# Nanobody substitutions against a Peribacillus simplex PRD domain-containing protein

Target, a PRD domain-containing protein from Peribacillus simplex: MKAMLELNHKEVKQIILKSDDEEKCREILNRLQLFITENEMQPTDVQWLSLVSHVSAMVDRSVNGEVIQGFHASLFSEVSHASIEMAEKVCGWITRLHEDEKYLLSIHFENIKNNKQ

Starting nanobody: QVQLQESGGGLVQPGGSLRLSCAASGRTDNSFATGWFRQAPGKGREFVASITWRGSSTDYTDSVKGRFTISRDNAKNTMYLQMNNLKPEDTATYYCARFGFGEGMTLEDWVDHWGQGTQVTVSS

Predicted starting complex, target first:
């Protein structure tokens, strides 16, 4: 668990190397790692890699000026307010994101929150 | 791995009804919503309906509102699409979909698992 959160882990490193701006991606993922730790979250390895991949894609969208389409917010009506708030904070680190990015990101935090392992 | 299996498609006359089923198997712990898309010949795949995991909220594309009803039975791990008053323009391959961790800029891109598709043909 702790080793996977390190950005030098092989699988995380591959995601950073494939990003459209490695330095910005690494910067944001460093903040994400600290955010996870500070909020006492315990993602599984799969959950962490999925989250890292998604946040890397958000950085790519920001860098490339790509904006997601809006969608029906009802898809996310069962996601907890706490998870949406955490996602909103992370989205705030990245410029030029669609306002609905927090909902897509929130499912990652919701999934981690619901761990019963 | 998650696997989705559609059933219930077929040939029906205009005004008829069909009920599609989507049975899910495998791990389902990262799903927050599921739904149906459809693809007519020569057209892109379009959103039809969605339902949240616990069934508390549903949504529909405008052309099917009032005619189609999405539902789910979590004890059977199955989602349904009841299609009433079917029209020729409803003819398509229908796909069940699980929204989750797909990447991209559109609703279709956010689907992380697709079924194989079931054909619905509405013809005299």
């Amino acid at each position: 668990m702790k080793a996977m959160l390190e950005l030098n882990h092989k699988e995380v490193k591959q995601i950073i190397l494939k990003s459209d701006d490695e330095e910005k991606c690494r910067e944001i993922l460093n903040r994400l790692q600290l955010f996870i730790t500070e909020n006492e979250m315990q993602p599984t390895d799969v959950q962490w890699l999925s989250l890292v991949s998604h946040v890397s894609a958000m950085v790519d969208r920001s860098v490339n000026g790509e904006v997601i389409q809006g969608f029906h917010a009802s898809l996310f009506s069962e996601v907890s307010h706490a998870s949406i708030e955490m996602a909103e904070k992370v989205c705030g680190w990245i410029t030029r994101l669609h306002e609905d990015e927090k909902y897509l990101l929130s499912i990652h935090f919701e999934n981690i929150k619901n761990n019963k392992q | 791995q998650v696997q989705l299996q559609e059933s219930g498609g077929g040939l029906v006359q205009p005004g008829g009804s069909l009920r599609l089923s989507c049975a899910a198997s495998g791990r389902t712990d990262n799903s927050f919503a599921t739904g149906w898309f459809r693809q007519a010949p020569g057209k892109g795949r379009e959103f039809v309906a969605s339902i949240t995991w616990r069934g508390s909220s549903t949504d529909y594309t405008d052309s099917v509102k009032g005619r189609f009803t999405i539902s789910r039975d979590n004890a059977k791990n199955t989602m349904y699409l009841q299609m009433n008053n079917l029209k020729p323009e409803d003819t398509a391959t229908y796909y069940c979909a699980r929204f989750g961790f797909g990447e991209g800029m559109t609703l279709e891109d956010w689907v992380d698992h697709w079924g194989q598709g079931t054909q619905v043909t509405v013809s005299s």

The site combines target helices bearing H54, R61, L75, F76, L104, I107 and H108 with loops around E66–H72 and E78. The nanobody starts with CDR1 against L75, CDR2 around E78, and CDR3 reaching across the helices to Q69. Numbering is sequential along each chain, without an antibody scheme.

All structures and all effects on binding are computed rather than measured. Substitutions are always in the nanobody, and each variant is compared with the baseline, the best design so far.

## 1. S56T

S56T in CDR2 is predicted to be tolerated, and the baseline stays. Like serine, threonine rests against target E78 and hydrogen-bonds to it through both backbone and side chain. The hydroxyl is retained, and there appears to be room for the extra methyl.

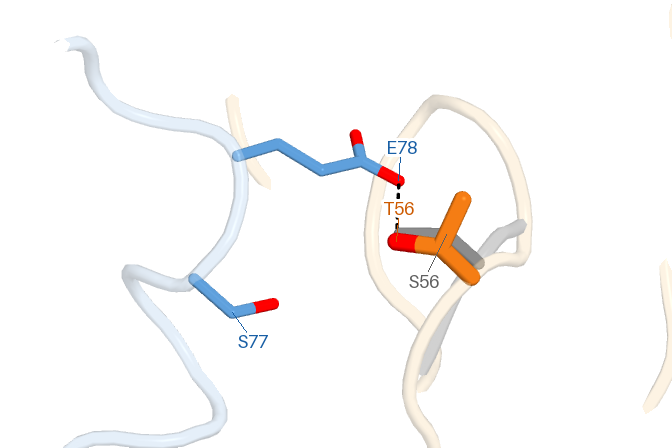
S56T near target S77 and E78, with the old side chain gray, the new one orange and target residues blue. Dashes in these pictures mark polar contacts in a single prediction; the text follows the consensus of the predictions, so the two can differ.

## 2. R54S + T106S

The prediction for R54S + T106S is damaging. In CDR2, S54 adds a hydrogen bond to target E78 but lacks arginine's packing, while neighbouring G55 and S56 lose their backbone bonds to that glutamate. In CDR3, S106 only grazes target Q69, where threonine packed. Either shortening could be responsible.

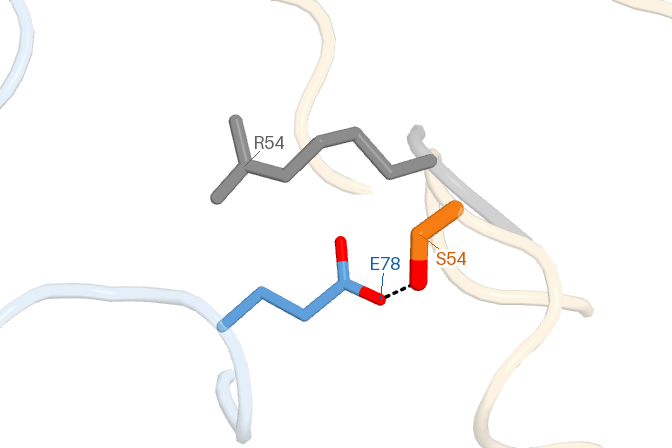
R54S beside target E78.

## 3. D59R

D59R is predicted to be neutral and is not kept. This CDR2 position loses its hydrogen bond to target H72 but still lies against it, and nanobody S56 gains a bond to target S77. Tolerating a charge reversal suggests that the aspartate contributes little.

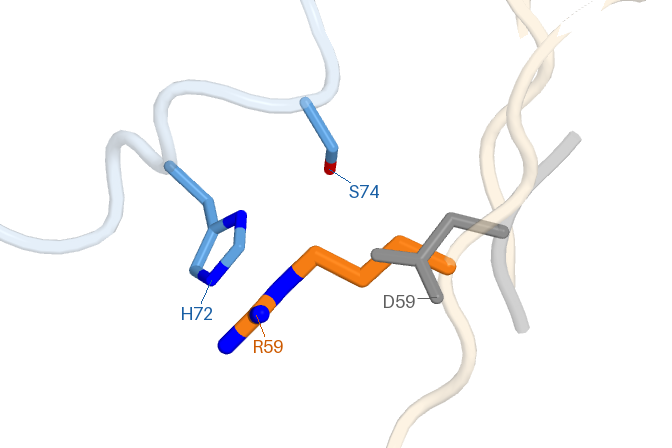
D59R with target H72 and S74.

## 4. M105Y

M105Y in CDR3 comes out as damaging in the prediction. Methionine lies along target E66, V67 and I68, with a backbone-to-backbone hydrogen bond to Q69. Tyrosine keeps that bond, reaches target R61 and hydrogen-bonds to E66, but loses V67. Despite the added contacts, a broad polar ring may suit this loop less well than an aliphatic chain.

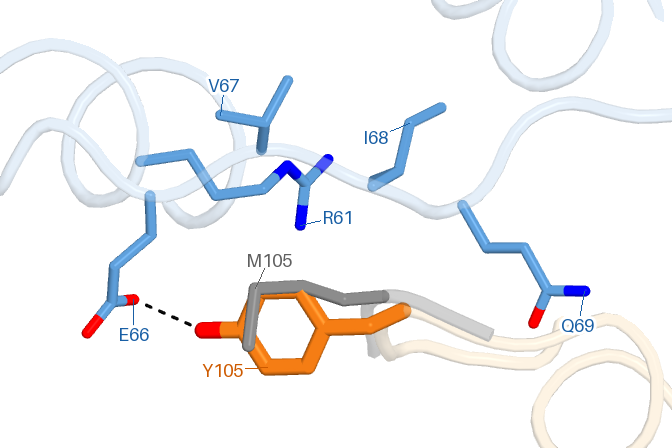
M105Y among target R61 and E66–Q69.

## 5. R54K

R54K is predicted to be tolerated, leaving the baseline unchanged. Lysine preserves the packing and backbone bond to target E78, so another long, positive side chain seems an adequate substitute. Elsewhere, nanobody L107 gains a backbone bond to target Q69, and D59 stops packing against target H72.

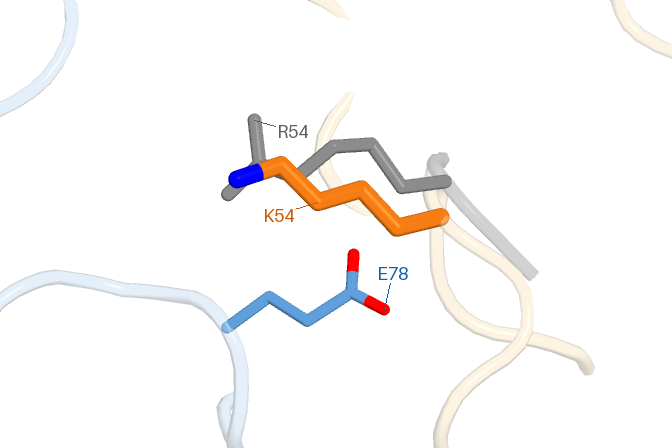
R54K beside target E78.

## 6. A33K + T106V

A33K + T106V is predicted to be severely damaging. No reliable binding arrangement emerges, so the new contacts are unknown. In the baseline, A33 in CDR1 just brushes target L75, and T106 rests on target Q69. Lysine might crowd a charge against the leucine, and valine removes a hydroxyl, but their effects cannot be separated.

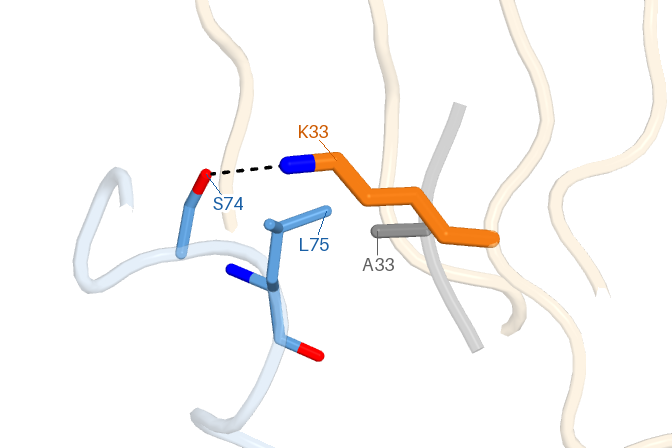
A33K near target S74 and L75.

## 7. N30G + M105I

N30G + M105I is predicted to be advantageous and becomes the baseline. CDR1 position 30 remains at the fringe of target N111. I105 keeps methionine's contacts with target E66, V67 and I68 and the backbone bond to Q69, while nanobody A33 settles against target L75.

Such similar contacts do not explain the gain. Isoleucine may steady CDR3, or glycine may relax CDR1, but neither is tested alone.

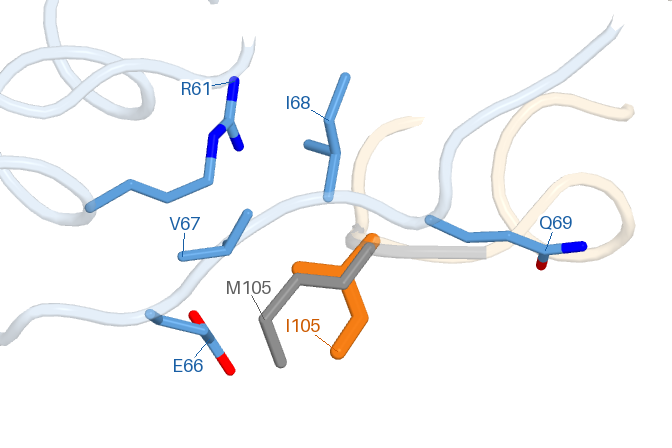
M105I among target R61 and E66–Q69.

## 8. R54K + E103K

Computation finds R54K + E103K damaging. K54 again preserves the contacts with target E78. In CDR3, E103 packs against target H54 and A57, hydrogen-bonds to H54 and forms a salt bridge with R61. Lysine trades all this for a bond to target S53.

Since R54K alone was tolerated on the earlier baseline, E103K is the likelier cause, perhaps because it brings positive charge near target R61.

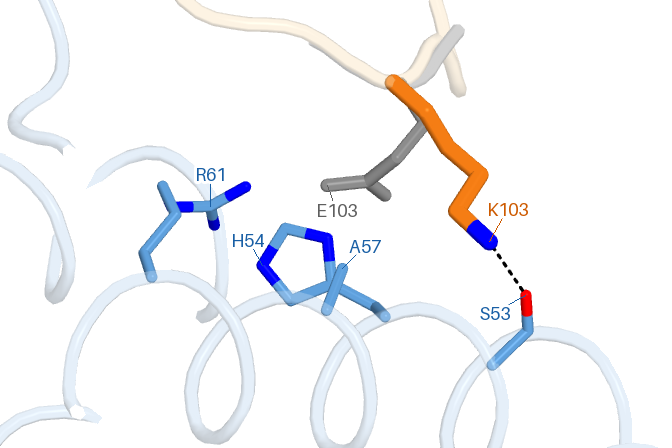
E103K with target S53, H54, A57 and R61.

## 9. S57H + F101S

Together, S57H + F101S are predicted to be damaging. H57 in CDR2 turns glancing contact with target S74 and S77 into packing, plus a hydrogen bond to S77. In CDR3, however, F101 covers target I107, H108 and N111, whereas serine only skims S50 and H108. Losing that hydrophobic cover plausibly outweighs the new contacts, though neither substitution is isolated.

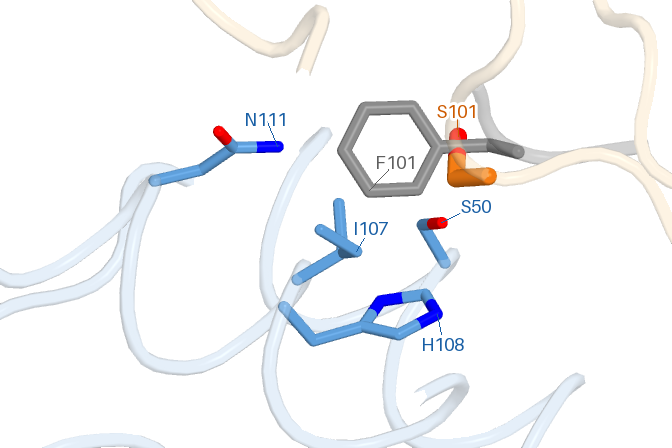
F101S with target S50, I107, H108 and N111.

## 10. G104D

G104D is predicted to be strongly damaging. This CDR3 glycine lightly touches target R61 and I68, and aspartate finds no lasting partner. Next door, E103 loses its contacts with target H54 and its salt bridge to R61, although new backbone bonds form to both. The loop seems to rearrange, suggesting that it relies on glycine's small size or backbone freedom.

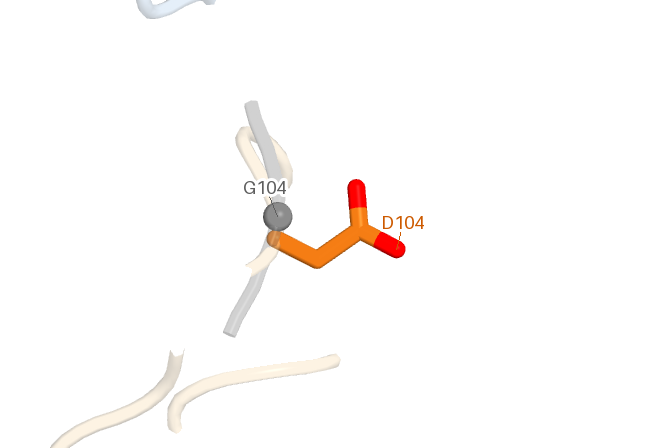
G104D, with no target residue close enough to be drawn.

## 11. G104L

The predicted effect of G104L is severely damaging. The new leucine does pack against target L104, but nanobody E103 again leaves target H54, and F101 loses target N111. With both an acidic and a hydrophobic replacement faring badly, the likely problem is having a side chain here at all.

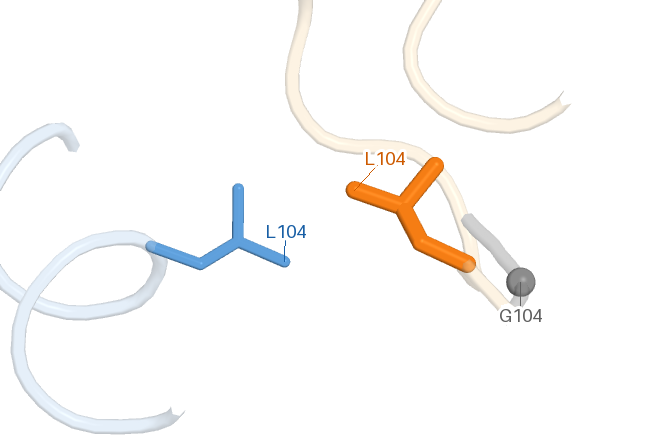
Nanobody G104L beside target L104.

## 12. D59Q + E103W

D59Q + E103W is damaging by prediction. Q59 hydrogen-bonds to target S74, where aspartate only brushed H72. W103 rests on target S53, giving up glutamate's contacts with H54, A57 and R61. Nanobody I105 also loses target E66, and W110 shifts from target I68 to H54. Position 59 accepted arginine earlier, so suspicion falls on the bulky, uncharged tryptophan, without proof.

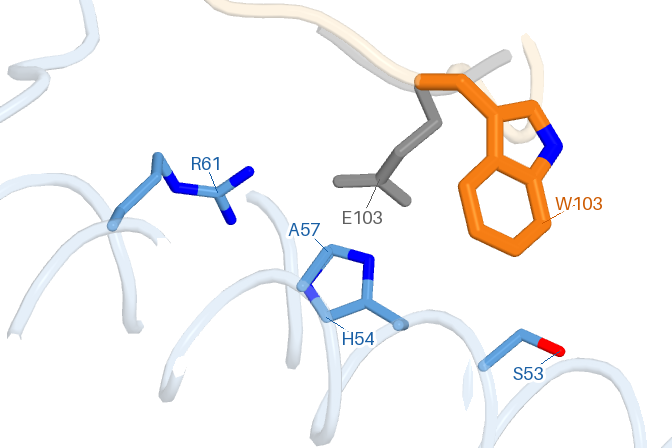
E103W with target S53, H54, A57 and R61.

## 13. S56A

S56A is predicted to be tolerated and is not carried forward. Alanine loses the side-chain hydrogen bond to target E78 but keeps the backbone bond and packing, while nanobody S57 gains a bond to target S77. As serine, threonine and alanine perform alike, the backbone probably matters more than the hydroxyl.

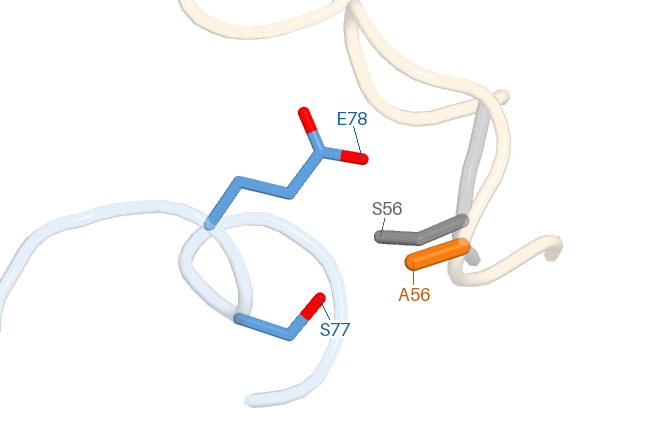
S56A near target S77 and E78.

## 14. T52R + L107D

For T52R + L107D, the prediction is strongly damaging, and no dependable complex is found. In the baseline, T52 in CDR2 fits against target L75 and E78 and hydrogen-bonds to E78, while L107 in CDR3 makes a backbone bond to target Q69. Arginine may be too large for threonine's space, or aspartate may upset CDR3.

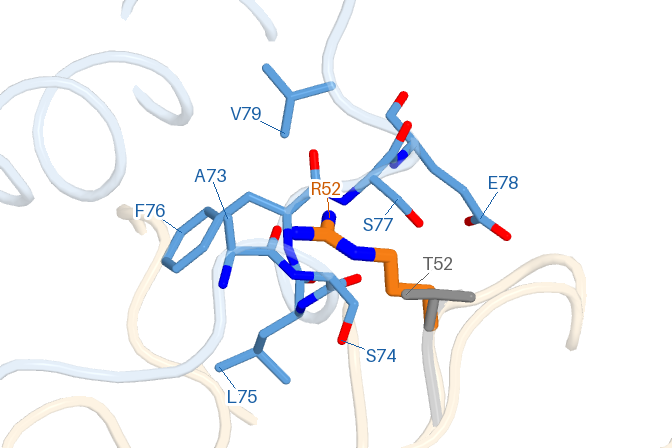
T52R laid onto the baseline's pose, with target A73–V79, including L75 and E78.

## 15. T52H + T106P

T52H + T106P is predicted to be highly damaging, with no trustworthy placement on the target. Histidine puts a ring where threonine fits between target L75 and E78. Proline constrains CDR3 at a position that lightly touches target Q69, next to I105's backbone bond. Both enlargements of position 52 fare badly, but each has a partner substitution that could explain the result.

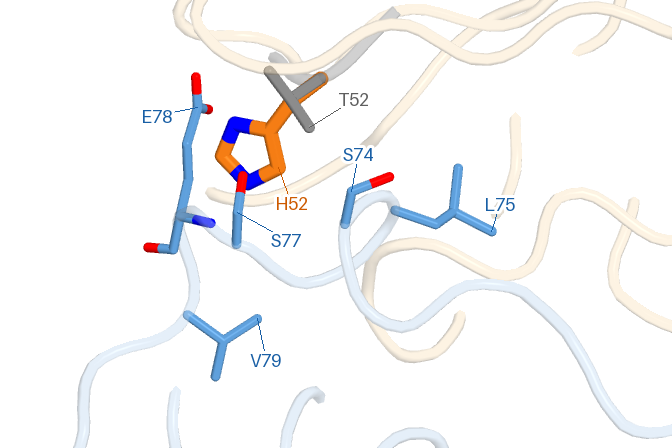
T52H laid onto the baseline's pose, with target S74, L75, S77, E78 and V79.

## 16. F101L

F101L is predicted to be advantageous and becomes the baseline. Leucine keeps the packing against target I107 and H108 but gives up N111. Nanobody L107 now packs against target F71 and L75, and W110 against target H54. Meanwhile, nanobody E103 lets go of target H54, and A33 of target L75.

A smaller side chain that stays hydrophobic, unlike serine, may let the rest of CDR3 seat better.

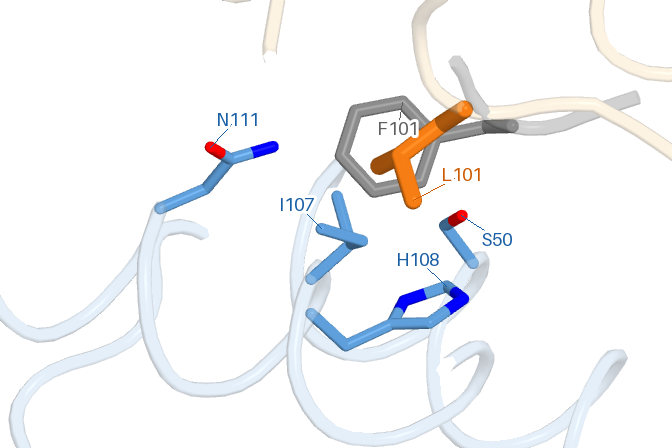
F101L with target S50, I107, H108 and N111.

## What the target wants from a binder

The best design carries N30G + F101L + M105I. It is predicted to bind far better than the start, with a confidently modelled interface.

Final nanobody: QVQLQESGGGLVQPGGSLRLSCAASGRTDGSFATGWFRQAPGKGREFVASITWRGSSTDYTDSVKGRFTISRDNAKNTMYLQMNNLKPEDTATYYCARFGLGEGITLEDWVDHWGQGTQVTVSS

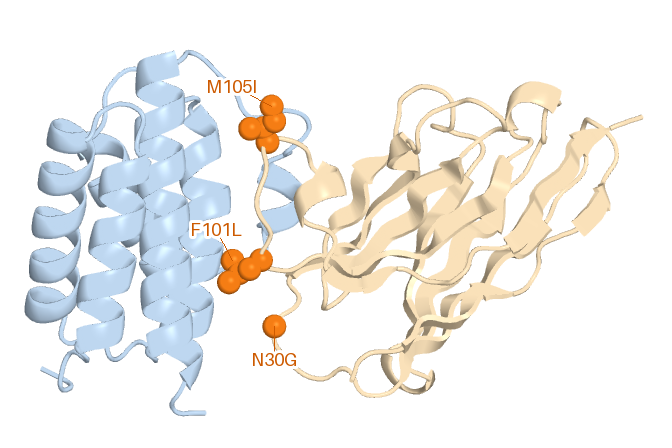
The final complex, with the target pale blue, the nanobody pale orange and side chains that differ from the start as orange spheres.

The predictions favor a CDR2 that cradles target E78 with backbone hydrogen bonds from residues 53–56, supported by compact, polar T52. Nanobody position 54 accepts arginine or lysine, position 56 accepts serine, threonine or alanine, and position 59 need not be acidic.

They also favor hydrophobic packing by nanobody F32 on target L75, F76 and I107, by nanobody L107 on target F71 and L75, and by nanobody W110 on target H54, F71 and L104. Medium aliphatic side chains suit nanobody positions 101 and 105, with leucine against target I107 and H108, and isoleucine against target E66 and I68. The latter keeps its backbone bond to target Q69, and is supported only alongside N30G.

The clearest things to avoid in the nanobody are replacing G104 and placing tyrosine at 105. Paired substitutions argue more tentatively against bulk at 33 or 52, serine at 54 or 101, lysine or tryptophan at 103, changes to T106, and aspartate at 107.